Biochemist: What is the target, and where does the binder sit?

Structural biologist: It is acetylglutamate kinase from Alphaproteobacteria, possibly just one domain. The binder, a nanobody, is modelled against a largely helical site mixing acidic residues, histidines and hydrophobic patches.

Biochemist: The target sequence is: MMSRLIPHHAAPPSLADLDTIAAAAFAEIPEELRRHVADVLIRVEDFPDEDVEREMELESPFDLLGLYRGSAMDIHAFGGVPGSVDMILLYRRPILDYWCETGEDLSTLVRHVLIHEIGHHFGLSDDDMSRIEDEV

The starting nanobody, numbered sequentially rather than by an antibody scheme, is: EVQLVESGGGVVQPGGSLRLSCAASGSGIRSYIAYWYRQAAGIERELIATIKIYGRTKYVDSVKGRFTISRDNSENTMYLQMNSLRAEDTGLYYCAARIYRGDILRRYWGQGTLVTVSS

A model of the two together, with the target as the first chain:
Amino acid sequence: MMSRLIPHHAAPPSLADLDTIAAAAFAEIPEELRRHVADVLIRVEDFPDEDVEREMELESPFDLLGLYRGSAMDIHAFGGVPGSVDMILLYRRPILDYWCETGEDLSTLVRHVLIHEIGHHFGLSDDDMSRIEDEV
Amino acid sequence: EVQLVESGGGVVQPGGSLRLSCAASGSGIRSYIAYWYRQAAGIERELIATIKIYGRTKYVDSVKGRFTISRDNSENTMYLQMNSLRAEDTGLYYCAARIYRGDILRRYWGQGTLVTVSS
């Protein structure tokens, strides 16, 4: 391939890039927090769905970087299904916007989002979450 | 509701110094990233300084070495120390911060405080 004849342009991280970053970041989350989540599925989407925006009363979709969804959330389907896993949604466009704004390491930002969503879901205080984030 | 309240603006001679303060109302609030912006008349607002939860700072070149952003988490207060002030530093200075409220990482703005550098 004659790649020297075509200028190289840096592309913004893709959904697949963030999937990879999120998996690595989750593995490095401190044990204190990881013991709360035995199984979790991490998904990356560009933006929150309109249903999430309405439910959370978001003024901007850029204000929601991630969201933890427990497997027992939808009781309209006769409650939780035994063996189902929790899900953490990461929102690509909000995360990348925050990354560009801060100039911080993207892996560190993703790790902090994961810590915050897990900690908030399991009822850790803001002080506890800040302490855990500071340990990295 | 979170509010940011700014103070410390005023009139100062070139070469002088001012210290701006930005206090966040409420208890248990921790700013994850905080900012100072400035806006000269008729110009778009410019980000000039940033401080993160871990204390890392960033500055635009025009203020680097003259301005220092800092934070006192025990008082929920952020500061901008401005030294060696110049006429082109005249403008309206805003603080801003991103703070979690549940799952939502919201941006909050101060009202702005006027800094005038004139001889």
């Amino acid at each position: 391939m004659m790649s020297r004849l075509i200028p190289h342009h840096a592309a913004p991280p893709s959904l697949a890039d963030l999937d990879t970053i999120a998996a690595a970041a989750f593995a490095e989350i401190p044990e204190e927090l990881r013991r709360h989540v035995a199984d979790v599925l991490i998904r990356v989407e560009d933006f929150p769905d309109e249903d999430v925006e309405r439910e959370m009363e978001l003024e901007s979709p850029f204000d929601l970087l991630g969201l933890y969804r427990g497997s027992a959330m939808d009781i309209h389907a006769f409650g939780g299904v035994p063996g189902s896993v929790d899900m953490i949604l990461l929102y690509r466009r909000p995360i990348l916007d925050y990354w560009c704004e801060t100039g911080e390491d993207l892996s560190t930002l993703v790790r902090h989002v994961l810590i915050h969503e897990i900690g908030h879901h399991f009822g850790l205080s803001d002080d506890d979450m800040s302490r855990i984030e500071d340990e990295v | 509701e979170v509010q940011l309240v700014e103070s410390g603006g005023g009139v100062v001679q070139p070469g002088g110094s001012l210290r701006l303060s930005c206090a966040a109302s409420g208890s248990g609030i921790r700013s994850y990233i905080a900012y100072w912006y400035r806006q000269a008349a008729g110009i778009e607002r410019e980000l000039i300084a940033t401080i993160k939860i871990y204390g890392r700072t960033k500055y635009v070149d025009s203020v680097k070495g003259r301005f220092t952003i800092s934070r006192d988490n025990s008082e929920n207060t952020m500061y901008l120390q401005m030294n060696s002030l110049r006429a082109e530093d005249t403008g309206l200075y805003y603080c801003a911060a991103r703070i979690y409220r549940g799952d939502i990482l919201r941006r909050y703005w101060g009202q702005g405080t006027l800094v005038t550098v004139s001889s």

Where do the outcomes come from?

Structural biologist: Structures and outcomes alike are computed, not measured, with each effect drawn from comparing predicted interfaces.

Biochemist: Take phenylalanine in place of Leu105, in the binder's CDR3. The leucine rests against target Leu65 and Tyr98 and shares a backbone hydrogen bond with Asp63. Harmful or helpful?

Structural biologist: Very harmful, the prediction says. No reliable binding pose emerges; perhaps the ring is too bulky.

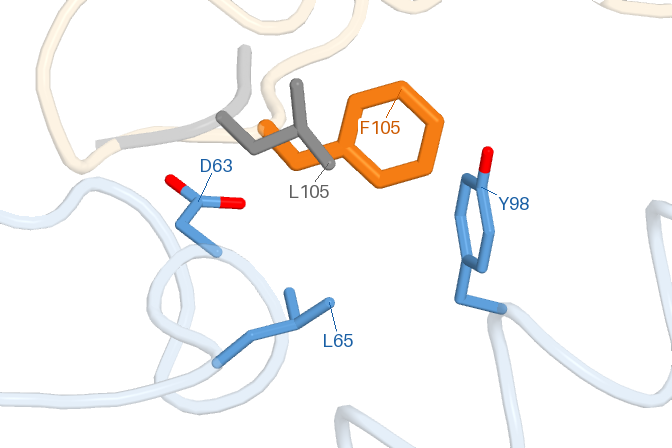
Phenylalanine (orange) in place of Leu105 (gray), with target Asp63, Leu65 and Tyr98 (blue). These views use one predicted model apiece and draw its polar contacts as dashes; the discussion ignores those that don't recur across predictions.

Biochemist: Binder Arg107, also in CDR3, forms a salt bridge with target Glu101. Tighter or looser with histidine in its place?

Structural biologist: Neither, really, as modelled, so arginine stays. Histidine hydrogen-bonds to Glu101, and binder Lys58 to the backbone of target Gly103, which may offset the lost bridge.

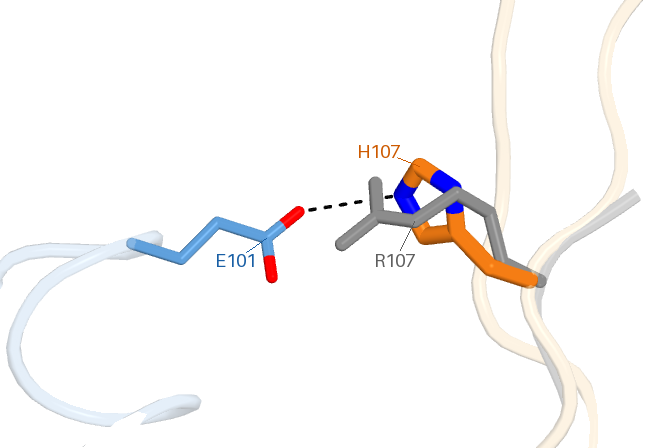
Histidine in place of Arg107, with target Glu101.

Biochemist: CDR3's Tyr100 lies against target His116. Does asparagine in its place do anything to binding?

Structural biologist: Yes, it greatly weakens predicted binding, leaving the nanobody's placement uncertain. A small amide probably cannot replace the ring's broad contact.

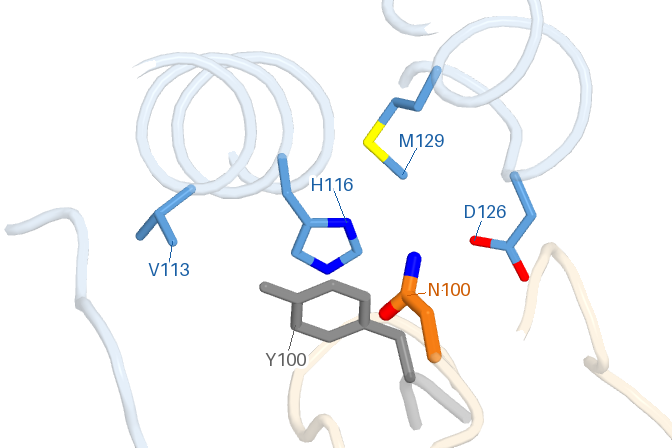
Asparagine in place of Tyr100, overlaid on the earlier pose, with target Val113 and His116.

Biochemist: Suppose the running best acquires aspartate in place of Leu105, the neighbour of target Leu65 and Tyr98. Which way does binding move?

Structural biologist: Steeply downward in the prediction, with no dependable arrangement. Burying a charge there, near the target's acidic Asp63, is probably costly.

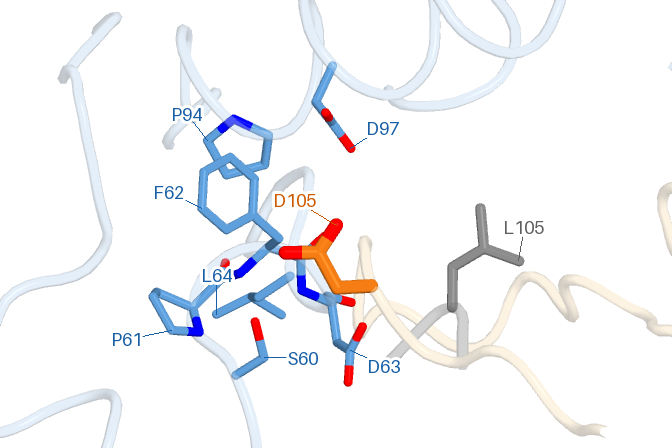
Aspartate in place of Leu105, overlaid on the earlier pose, with target Asp63 and Asp97.

Biochemist: True or false: glutamine in place of Leu105, at that same patch, favors binding.

Structural biologist: False; it is predicted to disfavor binding, though less severely than aspartate. Its contacts are uncertain, but even a neutral polar group seems a poor substitute for hydrocarbon.

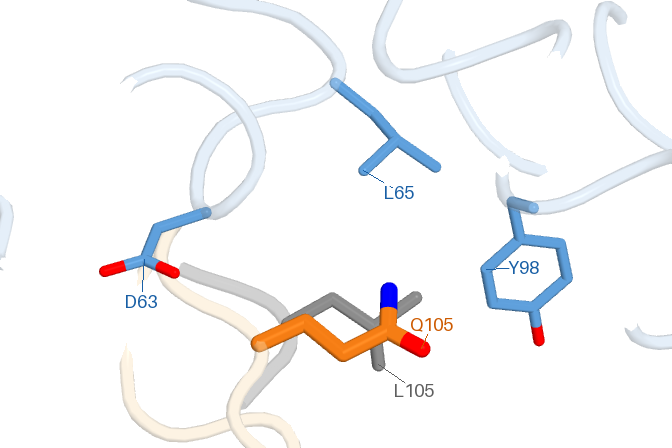
Glutamine in place of Leu105, with target Asp63, Leu65 and Tyr98.

Biochemist: Binder Leu105 bonds to target Asp63 through its backbone. True or false: with glycine in its place, the nanobody binds less well.

Structural biologist: True, far less well by computation, and without a trustworthy pose. The backbone alone seems insufficient without side-chain packing.

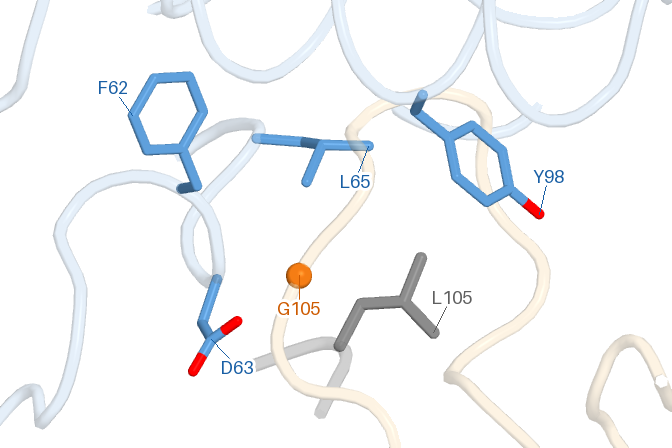
Glycine in place of Leu105, overlaid on the earlier pose, with target Asp63, Leu65 and Tyr98.

Biochemist: CDR3's Arg98 makes salt bridges to target Asp63 and Glu101 and leans on target Tyr98. Is valine in its place harmful or helpful?

Structural biologist: Severely harmful in the model, which cannot place the binder reliably. Short, uncharged valine presumably forfeits those bridges.

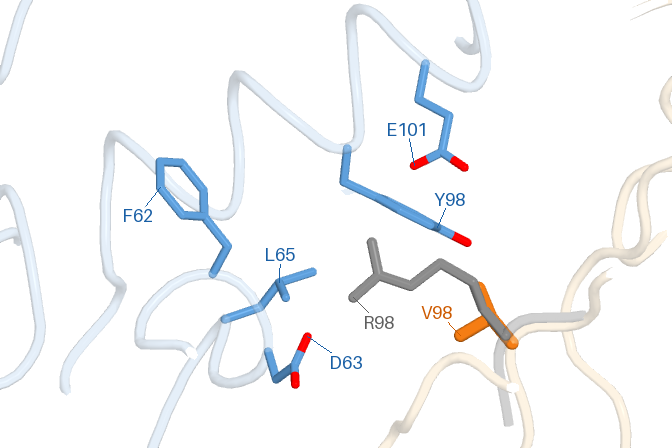
Valine in place of Arg98, overlaid on the earlier pose, with target Asp63, Tyr98 and Glu101.

Biochemist: Tighter or looser with isoleucine in place of Leu105, against target Leu65 and Tyr98?

Structural biologist: Much looser, as predicted, with the docking unresolved. These residues are isomers, so shape appears to matter as well as hydrophobicity.

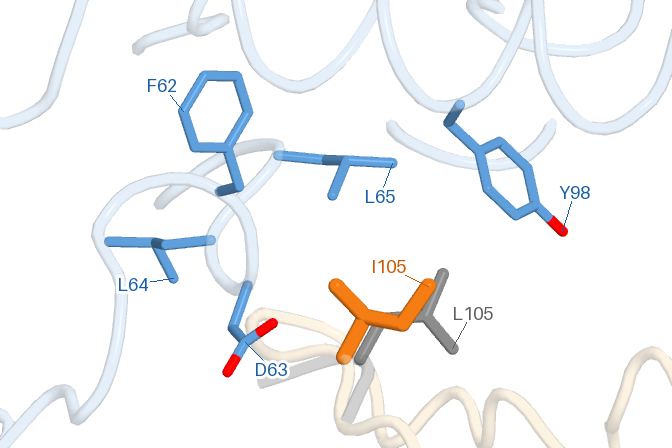
Isoleucine in place of Leu105, overlaid on the earlier pose, with target Leu65 and Tyr98.

Biochemist: CDR3's Asp103 touches target Leu67, His120 and the similarly charged Glu117. Does glycine in its place affect binding at all?

Structural biologist: Yes, computed binding falls sharply, and no clear pose remains. Lost packing or a floppier loop may outweigh any relief from repulsion.

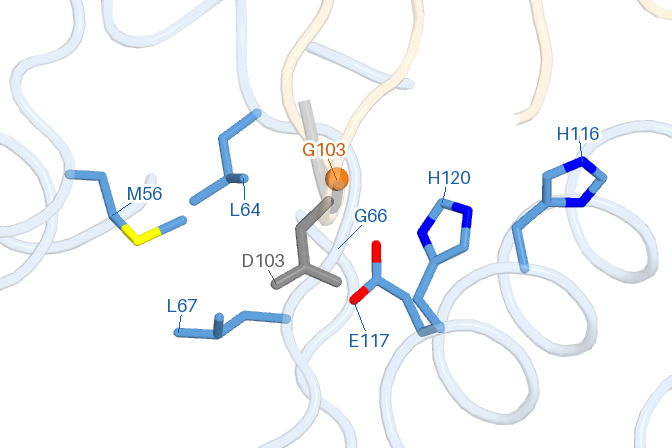
Glycine in place of Asp103, with target Leu67, Glu117 and His120.

Biochemist: CDR3's Ile104 nestles against target Met56, Leu58 and Asp63. With methionine in its place, where would binding go?

Structural biologist: Far downward, the model suggests, without settling on a pose. Flexible methionine may fill that space less well than a compact, branched side chain.

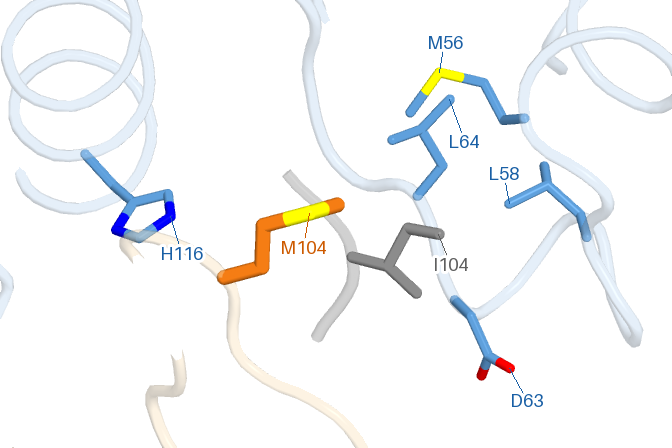
Methionine in place of Ile104, overlaid on the earlier pose, with target Met56, Leu58 and Asp63.

Biochemist: The backbone of CDR3's Gly102 hydrogen-bonds to target His116. True or false: threonine in its place favors binding.

Structural biologist: False; predicted binding suffers greatly, and the geometry is uncertain. The loop may need glycine's small size or unusual backbone angles.

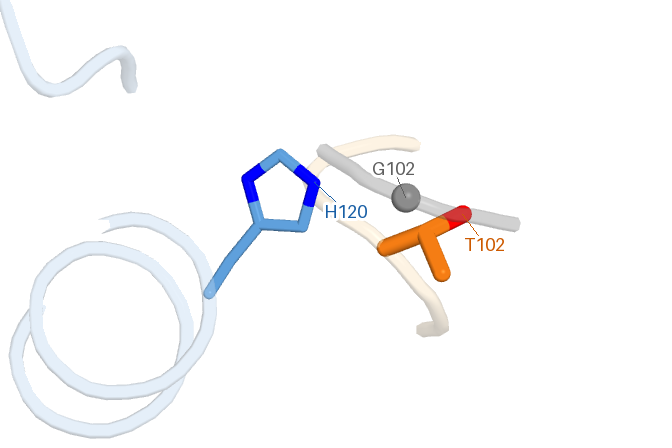
Threonine in place of Gly102, with target His120.

Biochemist: CDR2's Lys58 has no consistent target contact. True or false: with aspartate in its place, the nanobody binds less well.

Structural biologist: False; it is predicted to bind better and becomes the running best. Asp58 also lacks a steady partner, but binder Arg30 now meets target Asp126, while binder Tyr32 and Ile53 meet target His112. Any benefit seems indirect.

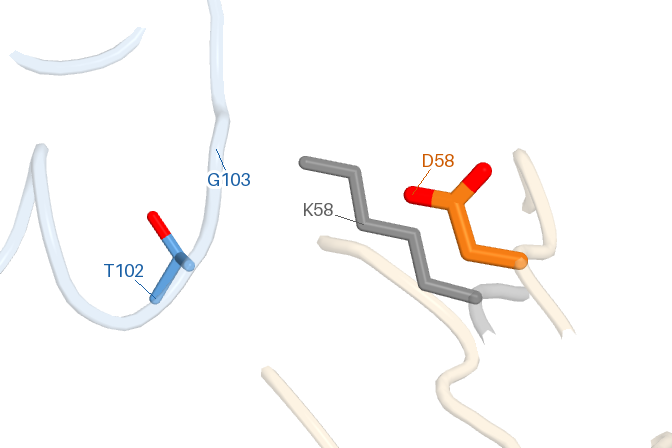
Aspartate in place of Lys58, with target Thr102 and Gly103.

Biochemist: On that background, is arginine in place of Tyr100, the ring against target His116, harmful or helpful?

Structural biologist: Very harmful by prediction, with no credible pose. Taken with asparagine, this suggests the position needs a ring that neither short nor long polar side chains imitate.

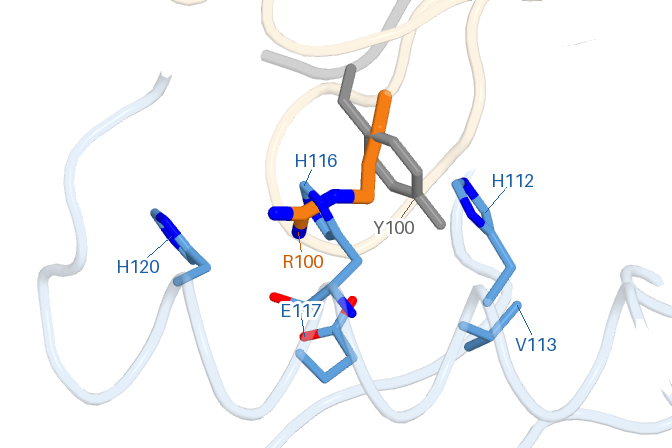
Arginine in place of Tyr100, overlaid on the earlier pose, with target His112, His116 and His120.

Biochemist: Tighter or looser with valine in place of Leu105, which touches target Asp63, Leu65 and Tyr98?

Structural biologist: Far looser, as modelled. Valine keeps the backbone bond but loses the packing, probably because it is too short. The nanobody shifts: its Ile33 and Lys52 meet target Glu101, its Ile53 meets target Tyr98, and the recently gained contacts with target Asp126 and His112 disappear.

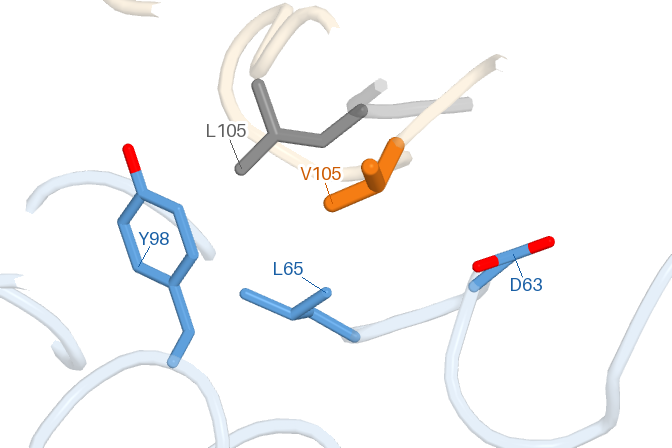
Valine in place of Leu105, with target Asp63, Leu65 and Tyr98.

Biochemist: In the running best, Asp103 touches target Met56, Leu67 and Glu117. Does glutamate in its place change anything?

Structural biologist: Yes, it weakens predicted binding. Glutamate touches target Met56, Leu67 and His120 but remains near Glu117's negative charge. Binder Tyr54 gains a hydrogen bond to target His112 and binder Arg106 a salt bridge to target Glu59, yet binder Tyr32 and Ile53 leave His112. The extra length may nudge the interface out of register.

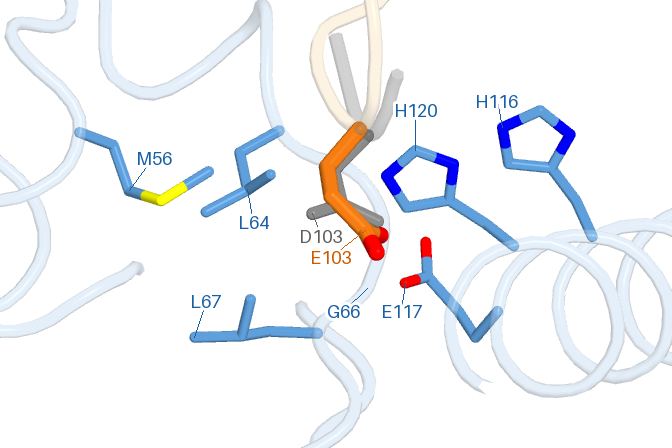
Glutamate in place of Asp103, with target Met56, Leu67, Glu117 and His120.

Biochemist: CDR2's Ile53 contacts target His112 and Glu104, with its backbone hydrogen-bonded to the latter. If a trial puts asparagine in its place, which way does binding move?

Structural biologist: Upward, the prediction says, and the mutation joins Asp58 in the running best. Asn53 hydrogen-bonds to target Ser130 and Glu133, and binder Tyr54 settles against target His112. The amide probably helps by engaging polar partners that isoleucine's side chain cannot.

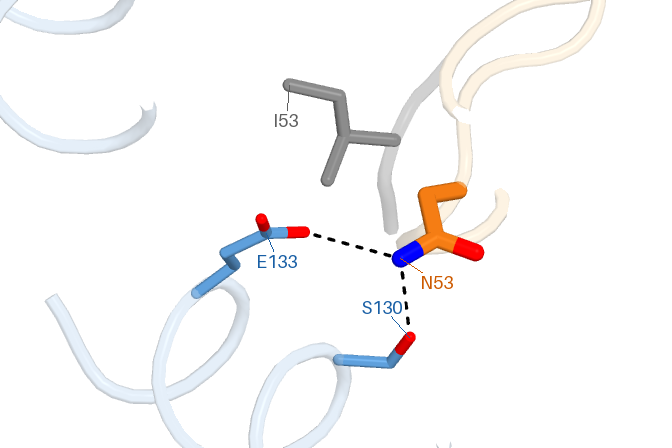
Asparagine in place of Ile53, with the old binder overlaid on the new pose, beside target Ser130 and Glu133.

Biochemist: CDR1's Tyr32 now lies against target Tyr98 and His112, hydrogen-bonding to Glu104 and His112. True or false: glutamate in its place favors binding.

Structural biologist: True, as computed, so it is carried forward. Glu32 gives up those contacts and sits near the like charge of target Glu133, while binder Tyr35 gains packing against target Glu101. The contacts do not really explain the improvement.

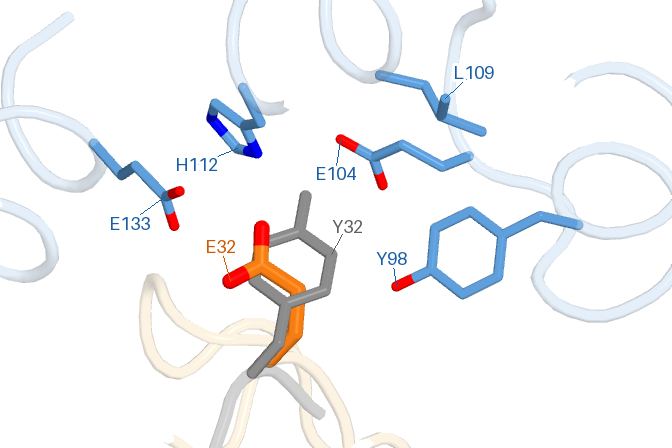
Glutamate in place of Tyr32, with target Tyr98, Glu104, His112 and Glu133.

Biochemist: CDR2's Lys52 now forms a salt bridge with target Glu104. True or false: with methionine in its place, the nanobody binds less well.

Structural biologist: False; predicted binding is about equal, and lysine stays. Methionine rests against target Thr102 and Glu104, and binder Tyr54 loses touch with target Asp134. Binder Arg56 takes over the bridge to Glu104, which may compensate.

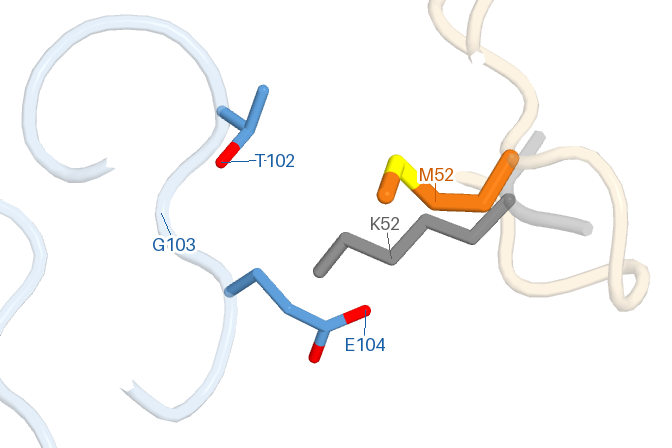
Methionine in place of Lys52, with target Thr102, Gly103 and Glu104.

Biochemist: Which design comes out best overall?

Structural biologist: The one with glutamate in place of Tyr32, asparagine in place of Ile53 and aspartate in place of Lys58. It is predicted to bind far better than the start, with a confidently modelled interface.

Its sequence is: EVQLVESGGGVVQPGGSLRLSCAASGSGIRSEIAYWYRQAAGIERELIATIKNYGRTDYVDSVKGRFTISRDNSENTMYLQMNSLRAEDTGLYYCAARIYRGDILRRYWGQGTLVTVSS

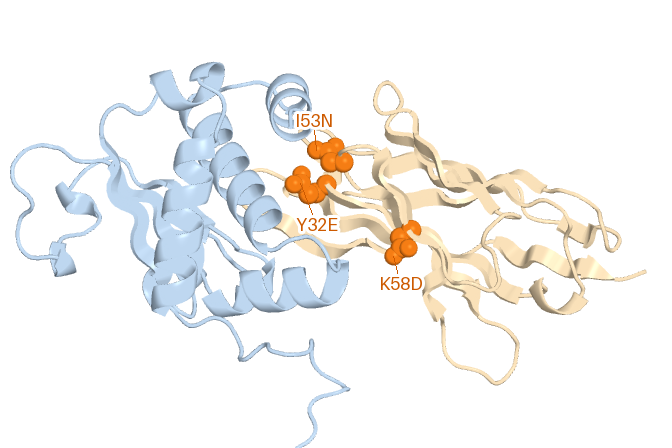
The final complex, with the target pale blue, the binder pale orange and the mutated side chains as orange spheres.

Biochemist: So what does this target want from a binder?

Structural biologist: The predictions favor an interface carried by a closely fitted CDR3. That means positive Arg98 between target Asp63 and Glu101, aromatic Tyr100 and tiny Gly102 at target His116, short Asp103 beside target Leu67, and branched Ile104 against target Leu58. At binder position 105, leucine suits target Leu65 and Tyr98 better than every alternative tried, whether bulkier, smaller, polar or differently branched.

The other loops have more latitude. There the predictions favor an amide at binder position 53, reaching target Glu133, and acidic residues at 32 and 58, for unclear reasons. They tolerate methionine at 52, as they do histidine at CDR3's position 107. What they disfavor is removing Arg98's charge or reshaping binder positions 100 and 102 through 105, where even conservative mutations can be costly.